# Nanobody changes against an archaeal MPN domain protein

The nanobody covers a surface of an archaeal MPN domain-containing protein formed by a helix, two loops and their neighboring strands. Binding effects described here, like the structures, come from computation and are not experimental findings.

Target sequence: MSRRKVWGIEREVLEMINQASRRTHPLEFVAAMRAEEGVIYELVLLPGSISSEGSATFPSFNLPIDLSIVGSVHSHPGPSNEPSEADLHLFSSYGSTHIITCVPYDMSSWRCYDRQGRPVELQVV

Starting nanobody: QLQLVESGGGLVQAGGSMRLSCAASRNIFFYTMGWHRQAPGKQRELVAKIYNDSTYYADSVKGRFTISRDNTKNTVYLQMNSLKVEDTAVYYCAAENVLSGQEYWGQGTQVTVSS

Modelled complex:
């Protein structure tokens, strides 16, 4: 089943990402993202996480069979939203669309990346 | 409402070990769980917290204390090793919902480290 390419994200979702990141700071907030019609509209909080290679993790043995999940989001407790090598490994393994936010966790703190870790633009809706 | 019940406190000799437990009334996946302590005449301070696989420790306890969780029992633990007299305090379990920000606190358990 093919999905529409992700082009947008609801403002409310970005606000939730940054609030949760502030509340977990200096711990990393991690979630999956769900999209409909190419727009990210929901966060999916995962029960526990397992990492073999990085700070931002999803369960390594099973991907949910939920075709509306398009990728991941996590926070960095420092001032950079640039992906680490571990983040690049995650991005190549899960979903097409990935967001990193960072200190100070506001509307200018986030960046979106594709599966190869290349920056992409999303429209805030 | 999330309810938190601490147990495991008591008297221990310096250099000894003790494990505190905090049982939660529901699953803890959506919460940052933590331990705080308050010594007589001092302000309450964060000791350790855990969210997913990420942990944080105050410098004064790093290397000696370990926070962990068992999601099947909805329980968080604080393993305290190499205890010092300055670790004497009332220890409180706390939880903060990561989306709403609502906080919940236990009643506290006394830990007394004798020299």
């Amino acid at each position: 089943m093919s999905r529409r390419k992700v082009w947008g994200i609801e403002r409310e979702v970005l606000e939730m990402i940054n609030q949760a990141s502030r509340r977990t700071h200096p711990l990393e907030f991690v979630a999956a993202m769900r999209a409909e019609e190419g727009v990210i509209y929901e966060l999916v909080l995962l029960p526990g996480s397992i990492s073999s290679e990085g700070s931002a993790t999803f369960p390594s043995f099973n991907l949910p069979i939920d075709l509306s999940i398009v990728g991941s989001v996590h926070s960095h407790p420092g001032p950079s939203n640039e992906p680490s090598e571990a983040d690049l490994h995650l991005f190549s393994s899960y979903g097409s669309t990935h967001i990193i936010t960072c200190v100070p966790y506001d509307m200018s703190s986030w960046r979106c990346y594709d599966r190869q870790g290349r920056p992409v633009e999303l429209q805030v809706v | 409402q999330l309810q938190l019940v601490e147990s495991g406190g008591g008297l221990v000799q310096a250099g000894g070990s003790m494990r505190l437990s905090c049982a939660a009334s529901r699953n803890i996946f959506f919460y940052t769980m933590g331990w705080h302590r308050q010594a007589p005449g001092k302000q309450r301070e964060l000791v350790a917290k855990i969210y997913n696989d990420s942990t944080y420790y105050a410098d004064s306890v790093k290397g000696r204390f370990t926070i962990s969780r068992d999601n099947t029992k909805n329980t968080v633990y604080l393993q305290m090793n190499s205890l010092k007299v300055e670790d004497t305090a009332v220890y409180y379990c706390a939880a903060e919902n990561v989306l709403s920000g609502q906080e919940y606190w236990g009643q506290g358990t006394q830990v007394t480290v004798s020299s």

Numbering runs sequentially along each chain, rather than by an antibody scheme. Each design is compared with the working design, the best so far.

## 1. F30S

How does F30S, in CDR1, affect the starting design?

Result: The calculation strongly favors it, and S30 is carried forward. Binder F30 rests against target L45, whereas serine only grazes it. Elsewhere, binder F29 gains contact with target L45 and L46, and binder L99 with target F29. Removing the ring may let these other hydrophobic groups settle closer.

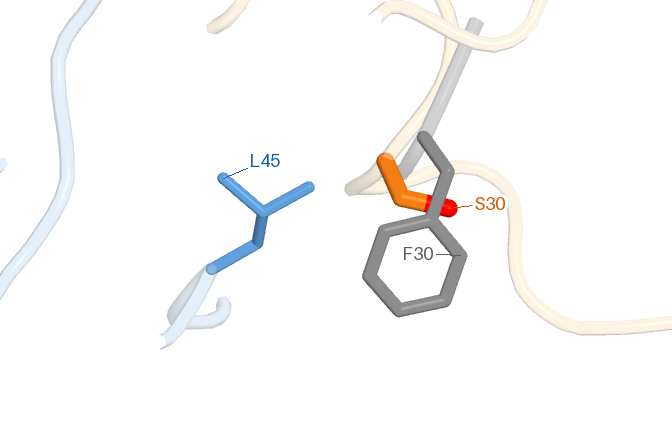
F30S beside target L45, with the old side chain gray, the new one orange and the target blue. Dashes in these pictures mark polar contacts in a single prediction; some don't hold up in repeat predictions, and the text doesn't count them.

## 2. V98Y

What follows from V98Y in CDR3?

Result: Affinity is expected to fall sharply, so V98 stays. This valine lies against target T24 and F29 while its backbone hydrogen-bonds to target R23. With tyrosine, the nanobody cannot be placed reliably, perhaps because the ring is too large for the space.

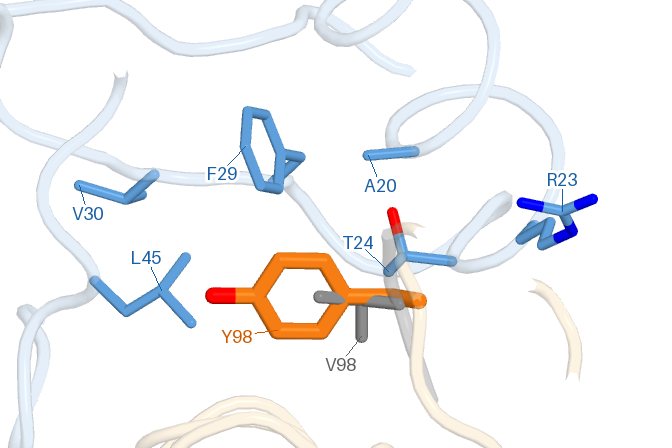
V98Y among target A20, R23, T24, F29 and L45.

## 3. N52S

Does N52S, in CDR2, alter predicted binding?

Result: It is essentially unchanged, and N52 remains. Asparagine skims target V30, L46 and G48; serine meets target I50 and hydrogen-bonds to its backbone. A new hydrogen bond need not add stability, since it often replaces one to water.

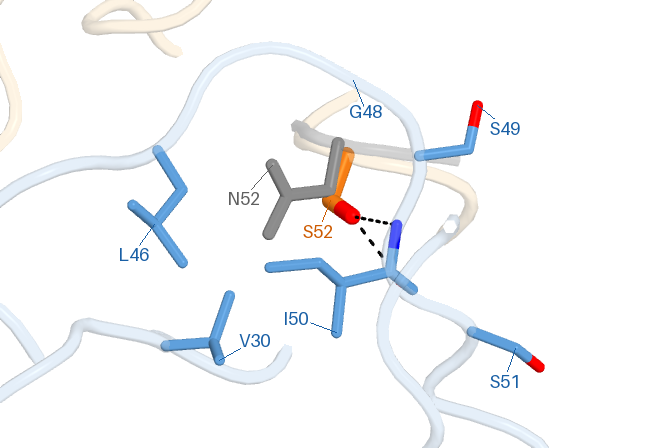
N52S near target V30, L46, G48 and I50.

## 4. S30T

What does S30T, which adds a methyl group in CDR1, do?

Result: The calculation finds little difference, so the working design keeps S30. Threonine sits more fully against target L45 than serine does, but that contact appears to be worth little from this position.

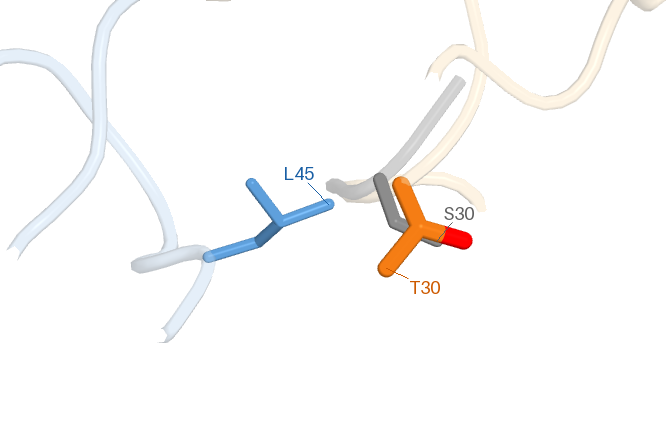
S30T next to target L45.

## 5. S30Q/S54G

How does S30Q/S54G, spanning CDR1 and CDR2, fare?

Result: The pair is expected to enhance affinity, and both changes enter the working design. Binder Q30, like serine, hardly reaches target L45, while G54 gives up most of the contact serine makes with target L27. Glycine may ease the CDR2 turn, but the contacts do not explain the gain, and neither change can be credited alone.

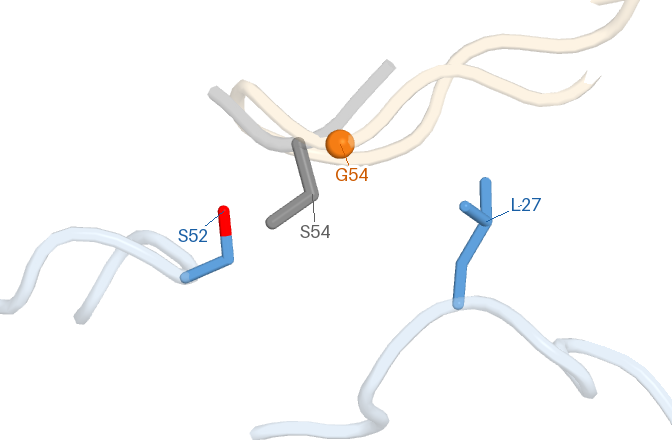
S54G with target L27 and S52.

## 6. L99F

What is the effect of L99F in CDR3?

Result: It is strongly disfavored by the calculation, and L99 stays. Leucine nestles against target M16, F29 and L45. Phenylalanine keeps these partners and the backbone hydrogen bond to target R23, adding target A20 and L43. However, binder Y51 loses a hydrogen bond to the backbone of target V30, and binder V98 loses target F29 and L45. The ring seems to gain contacts by displacing its neighbors.

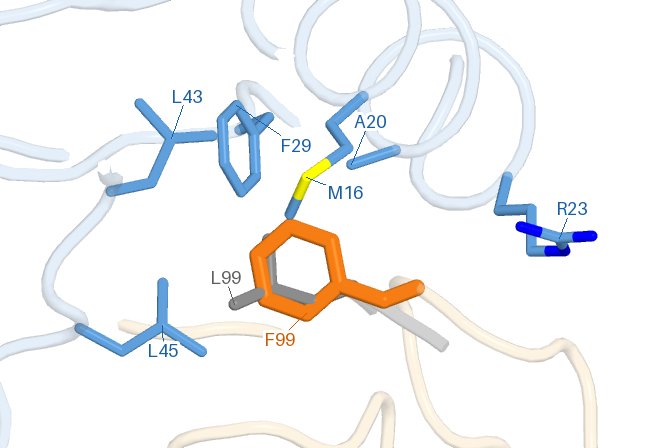
L99F among target M16, A20, F29, L43 and L45.

## 7. E96Q

What happens when E96Q replaces a CDR3 acid with its amide?

Result: A large reduction in affinity is expected, so E96 is retained. Glutamate lies against target R23, and the glutamine design has no dependable modelled position. Because the two side chains are similar in shape, the negative charge beside arginine probably matters.

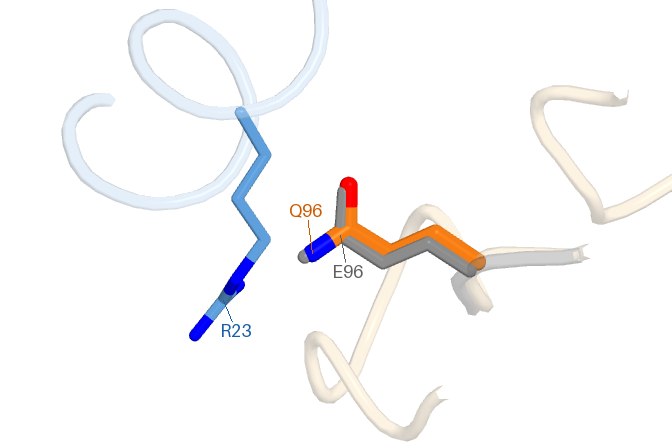
E96Q laid onto the earlier design's pose, beside target R23.

## 8. Q30V/G54W

How does Q30V/G54W compare with the working design?

Result: The calculation heavily disfavors it, and neither change is kept. Binder V30 presses closer to target L45 than glutamine does. Where glycine only brushes target L27, W54 contacts target L27, E28 and I50 and hydrogen-bonds to the backbone of target S51. These added contacts do not explain the loss, which could stem from either change.

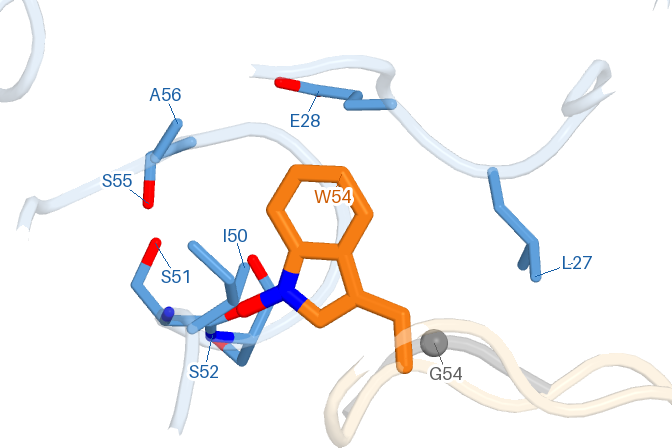
G54W near target L27, E28, I50 and S51.

## 9. L99E

What does L99E, a charged replacement in CDR3, bring?

Result: It is expected to reduce affinity, leaving L99 in place. Glutamate preserves contact with target M16 and L45 and the backbone bond to target R23, but loses target F29. Binder V98 also loses target F29 and L45. Burying a carboxylate in this hydrophobic patch is probably costly.

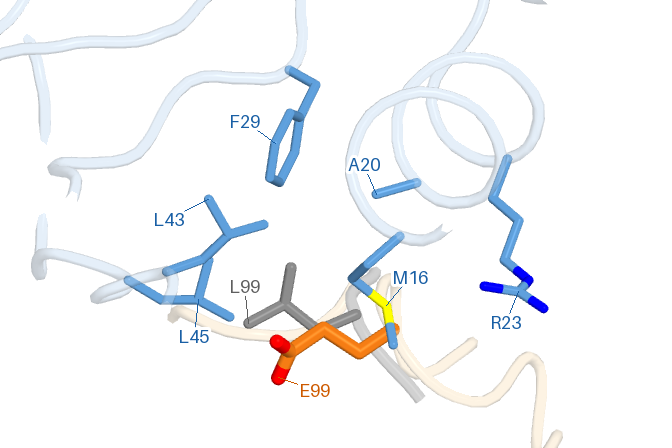
L99E among target M16, R23, F29 and L45.

## 10. T32V

How does T32V, exchanging a hydroxyl for a methyl in CDR1, perform?

Result: This design is favored by the calculation and becomes the working design. Valine rests on target T24, which threonine scarcely reaches. Binder E96 gains a salt bridge with target R23, although binder V98 loses target F29. The nonpolar side chain may seat the nanobody better against the helix.

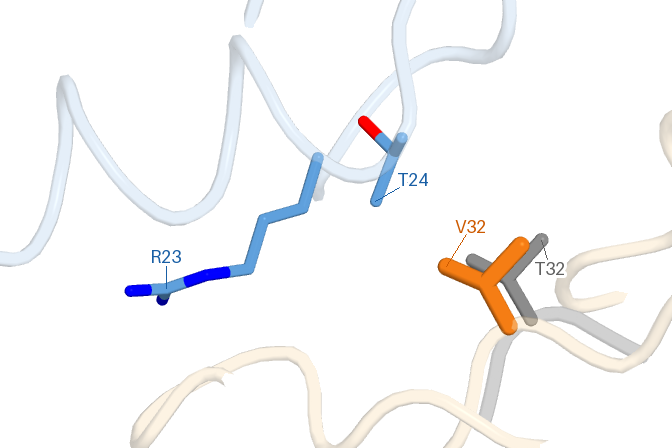
T32V beside target R23 and T24.

## 11. N97H

What comes of N97H in CDR3?

Result: Expected affinity stays about level, and N97 is kept. Both side chains have only marginal contact with target R23. Binder Q30 gains contact with target L45, without evident benefit.

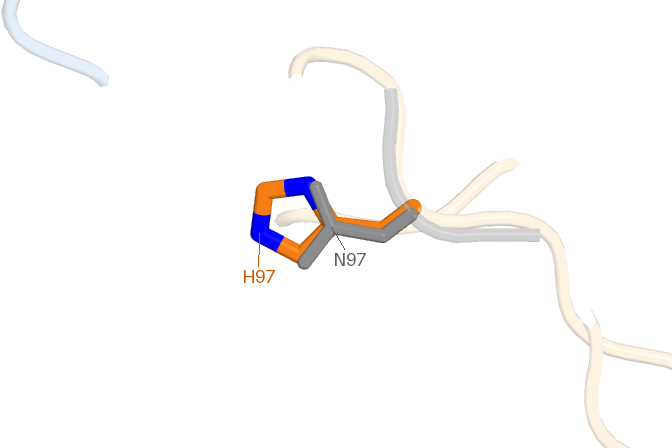
N97H, with no target residue close enough to be drawn.

## 12. G54V

How does the calculation treat G54V in CDR2?

Result: It disfavors the change, so G54 remains. Valine leans on target L27 and S51, whereas glycine only skims L27. The extra contact does not account for the loss; a branched side chain may strain the turn.

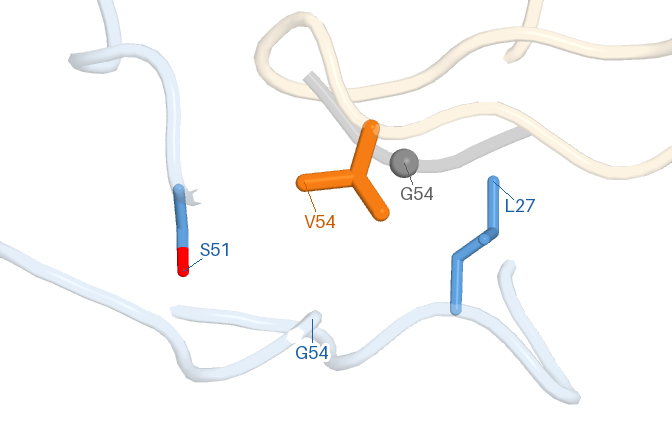
G54V near target L27 and S51.

## 13. Y51I

What does Y51I, in CDR2, mean for predicted affinity?

Result: A reduction is expected, and Y51 stays. Tyrosine spans target T24, L27, E28 and F29, while isoleucine reaches only L27. Binder Y56 gains target L27 and binder V98 regains target F29, apparently too little to replace the broad ring.

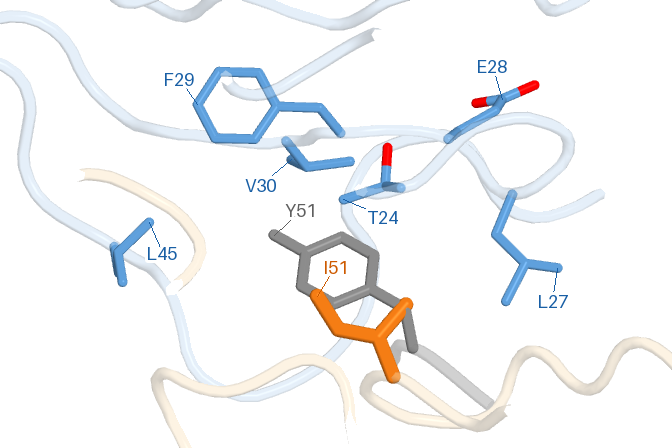
Y51I with target T24, L27, E28 and F29.

## 14. Y51M/V98D

How does Y51M/V98D, across CDR2 and CDR3, fare?

Result: The pair is strongly disfavored by the calculation and is set aside. Binder Y51 covers target T24 and L27 through F29, and binder V98 meets target R23, T24 and L45. With both replaced, the binding arrangement is uncertain. Losing the ring, burying a charge or both could be responsible.

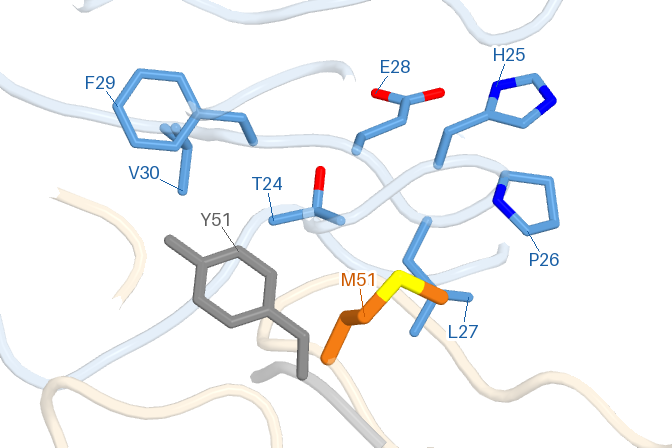
Y51M laid onto the earlier design's pose, near target T24, L27, E28 and F29.

## 15. S100R

What is the outcome of S100R in CDR3?

Result: The calculation shows no clear preference, so S100 stays. Serine and arginine each merely graze target R23, suggesting a peripheral position. Binder V98 trades target L45 for target A20 and F29.

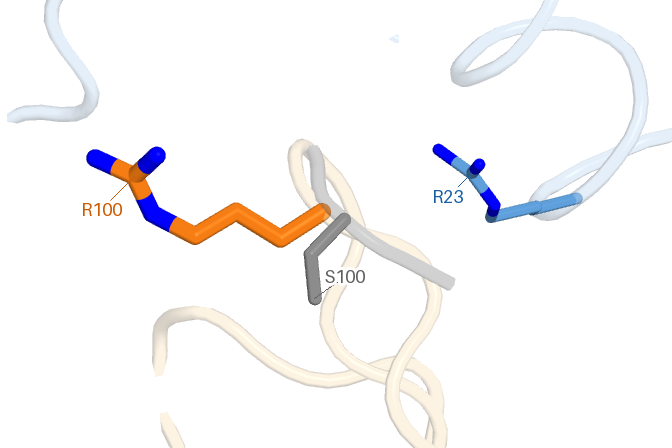
S100R beside target R23.

## 16. Y56D

What happens with Y56D in CDR2?

Result: It is expected to reduce affinity greatly, and Y56 is retained. Tyrosine lies against target P26, whereas the aspartate design yields no trustworthy placement. Aromatic rings pair well with proline, and a short, charged side chain probably cannot substitute.

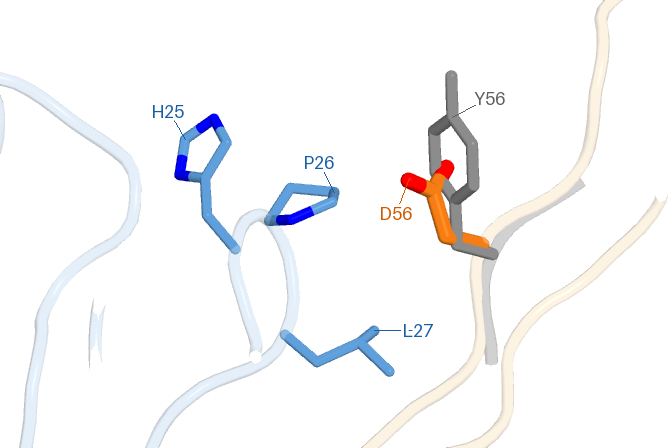
Y56D laid onto the earlier design's pose, by target H25, P26 and L27.

## What this target wants from a binder

The best design overall carries F30Q/T32V/S54G. The calculation strongly favors it over the start and models its interface with confidence.

Final nanobody: QLQLVESGGGLVQAGGSMRLSCAASRNIFQYVMGWHRQAPGKQRELVAKIYNDGTYYADSVKGRFTISRDNTKNTVYLQMNSLKVEDTAVYYCAAENVLSGQEYWGQGTQVTVSS

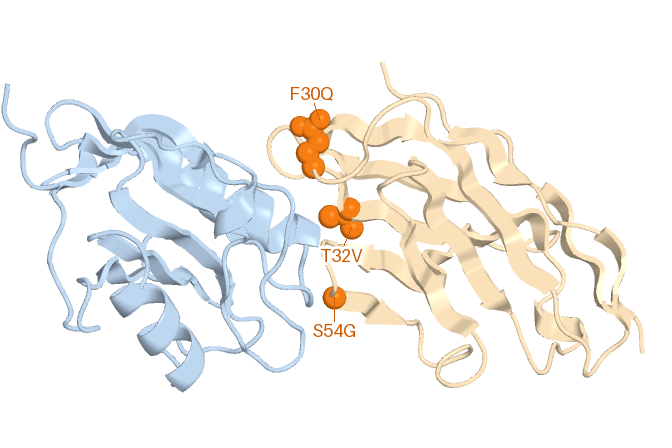
The whole final complex, with the target pale blue, the binder pale orange and side chains that differ from the start as orange spheres.

In CDR3, the predictions favor a negative charge at 96 facing target R23, and moderately sized aliphatic side chains at 98 and 99, which together cover target M16, T24, F29 and L45 while their backbones bond to R23. In CDR2, they favor tyrosines at 51 and 56 along the target loop containing P26 and L27. In CDR1, they prefer valine to threonine at 32, against target T24. Binder F29 also covers target L45 through P47, and binder K49 and D53 hydrogen-bond to target H25 and S49 respectively, though these positions are untested.

The predictions lean toward a polar, nonaromatic residue at binder position 30 and glycine at 54. They argue against aromatic bulk at 98 or 99, an acid at 99, neutralizing 96, branching at 54 and removing either interface tyrosine's ring. Added contact alone is a poor guide to predicted affinity on this surface.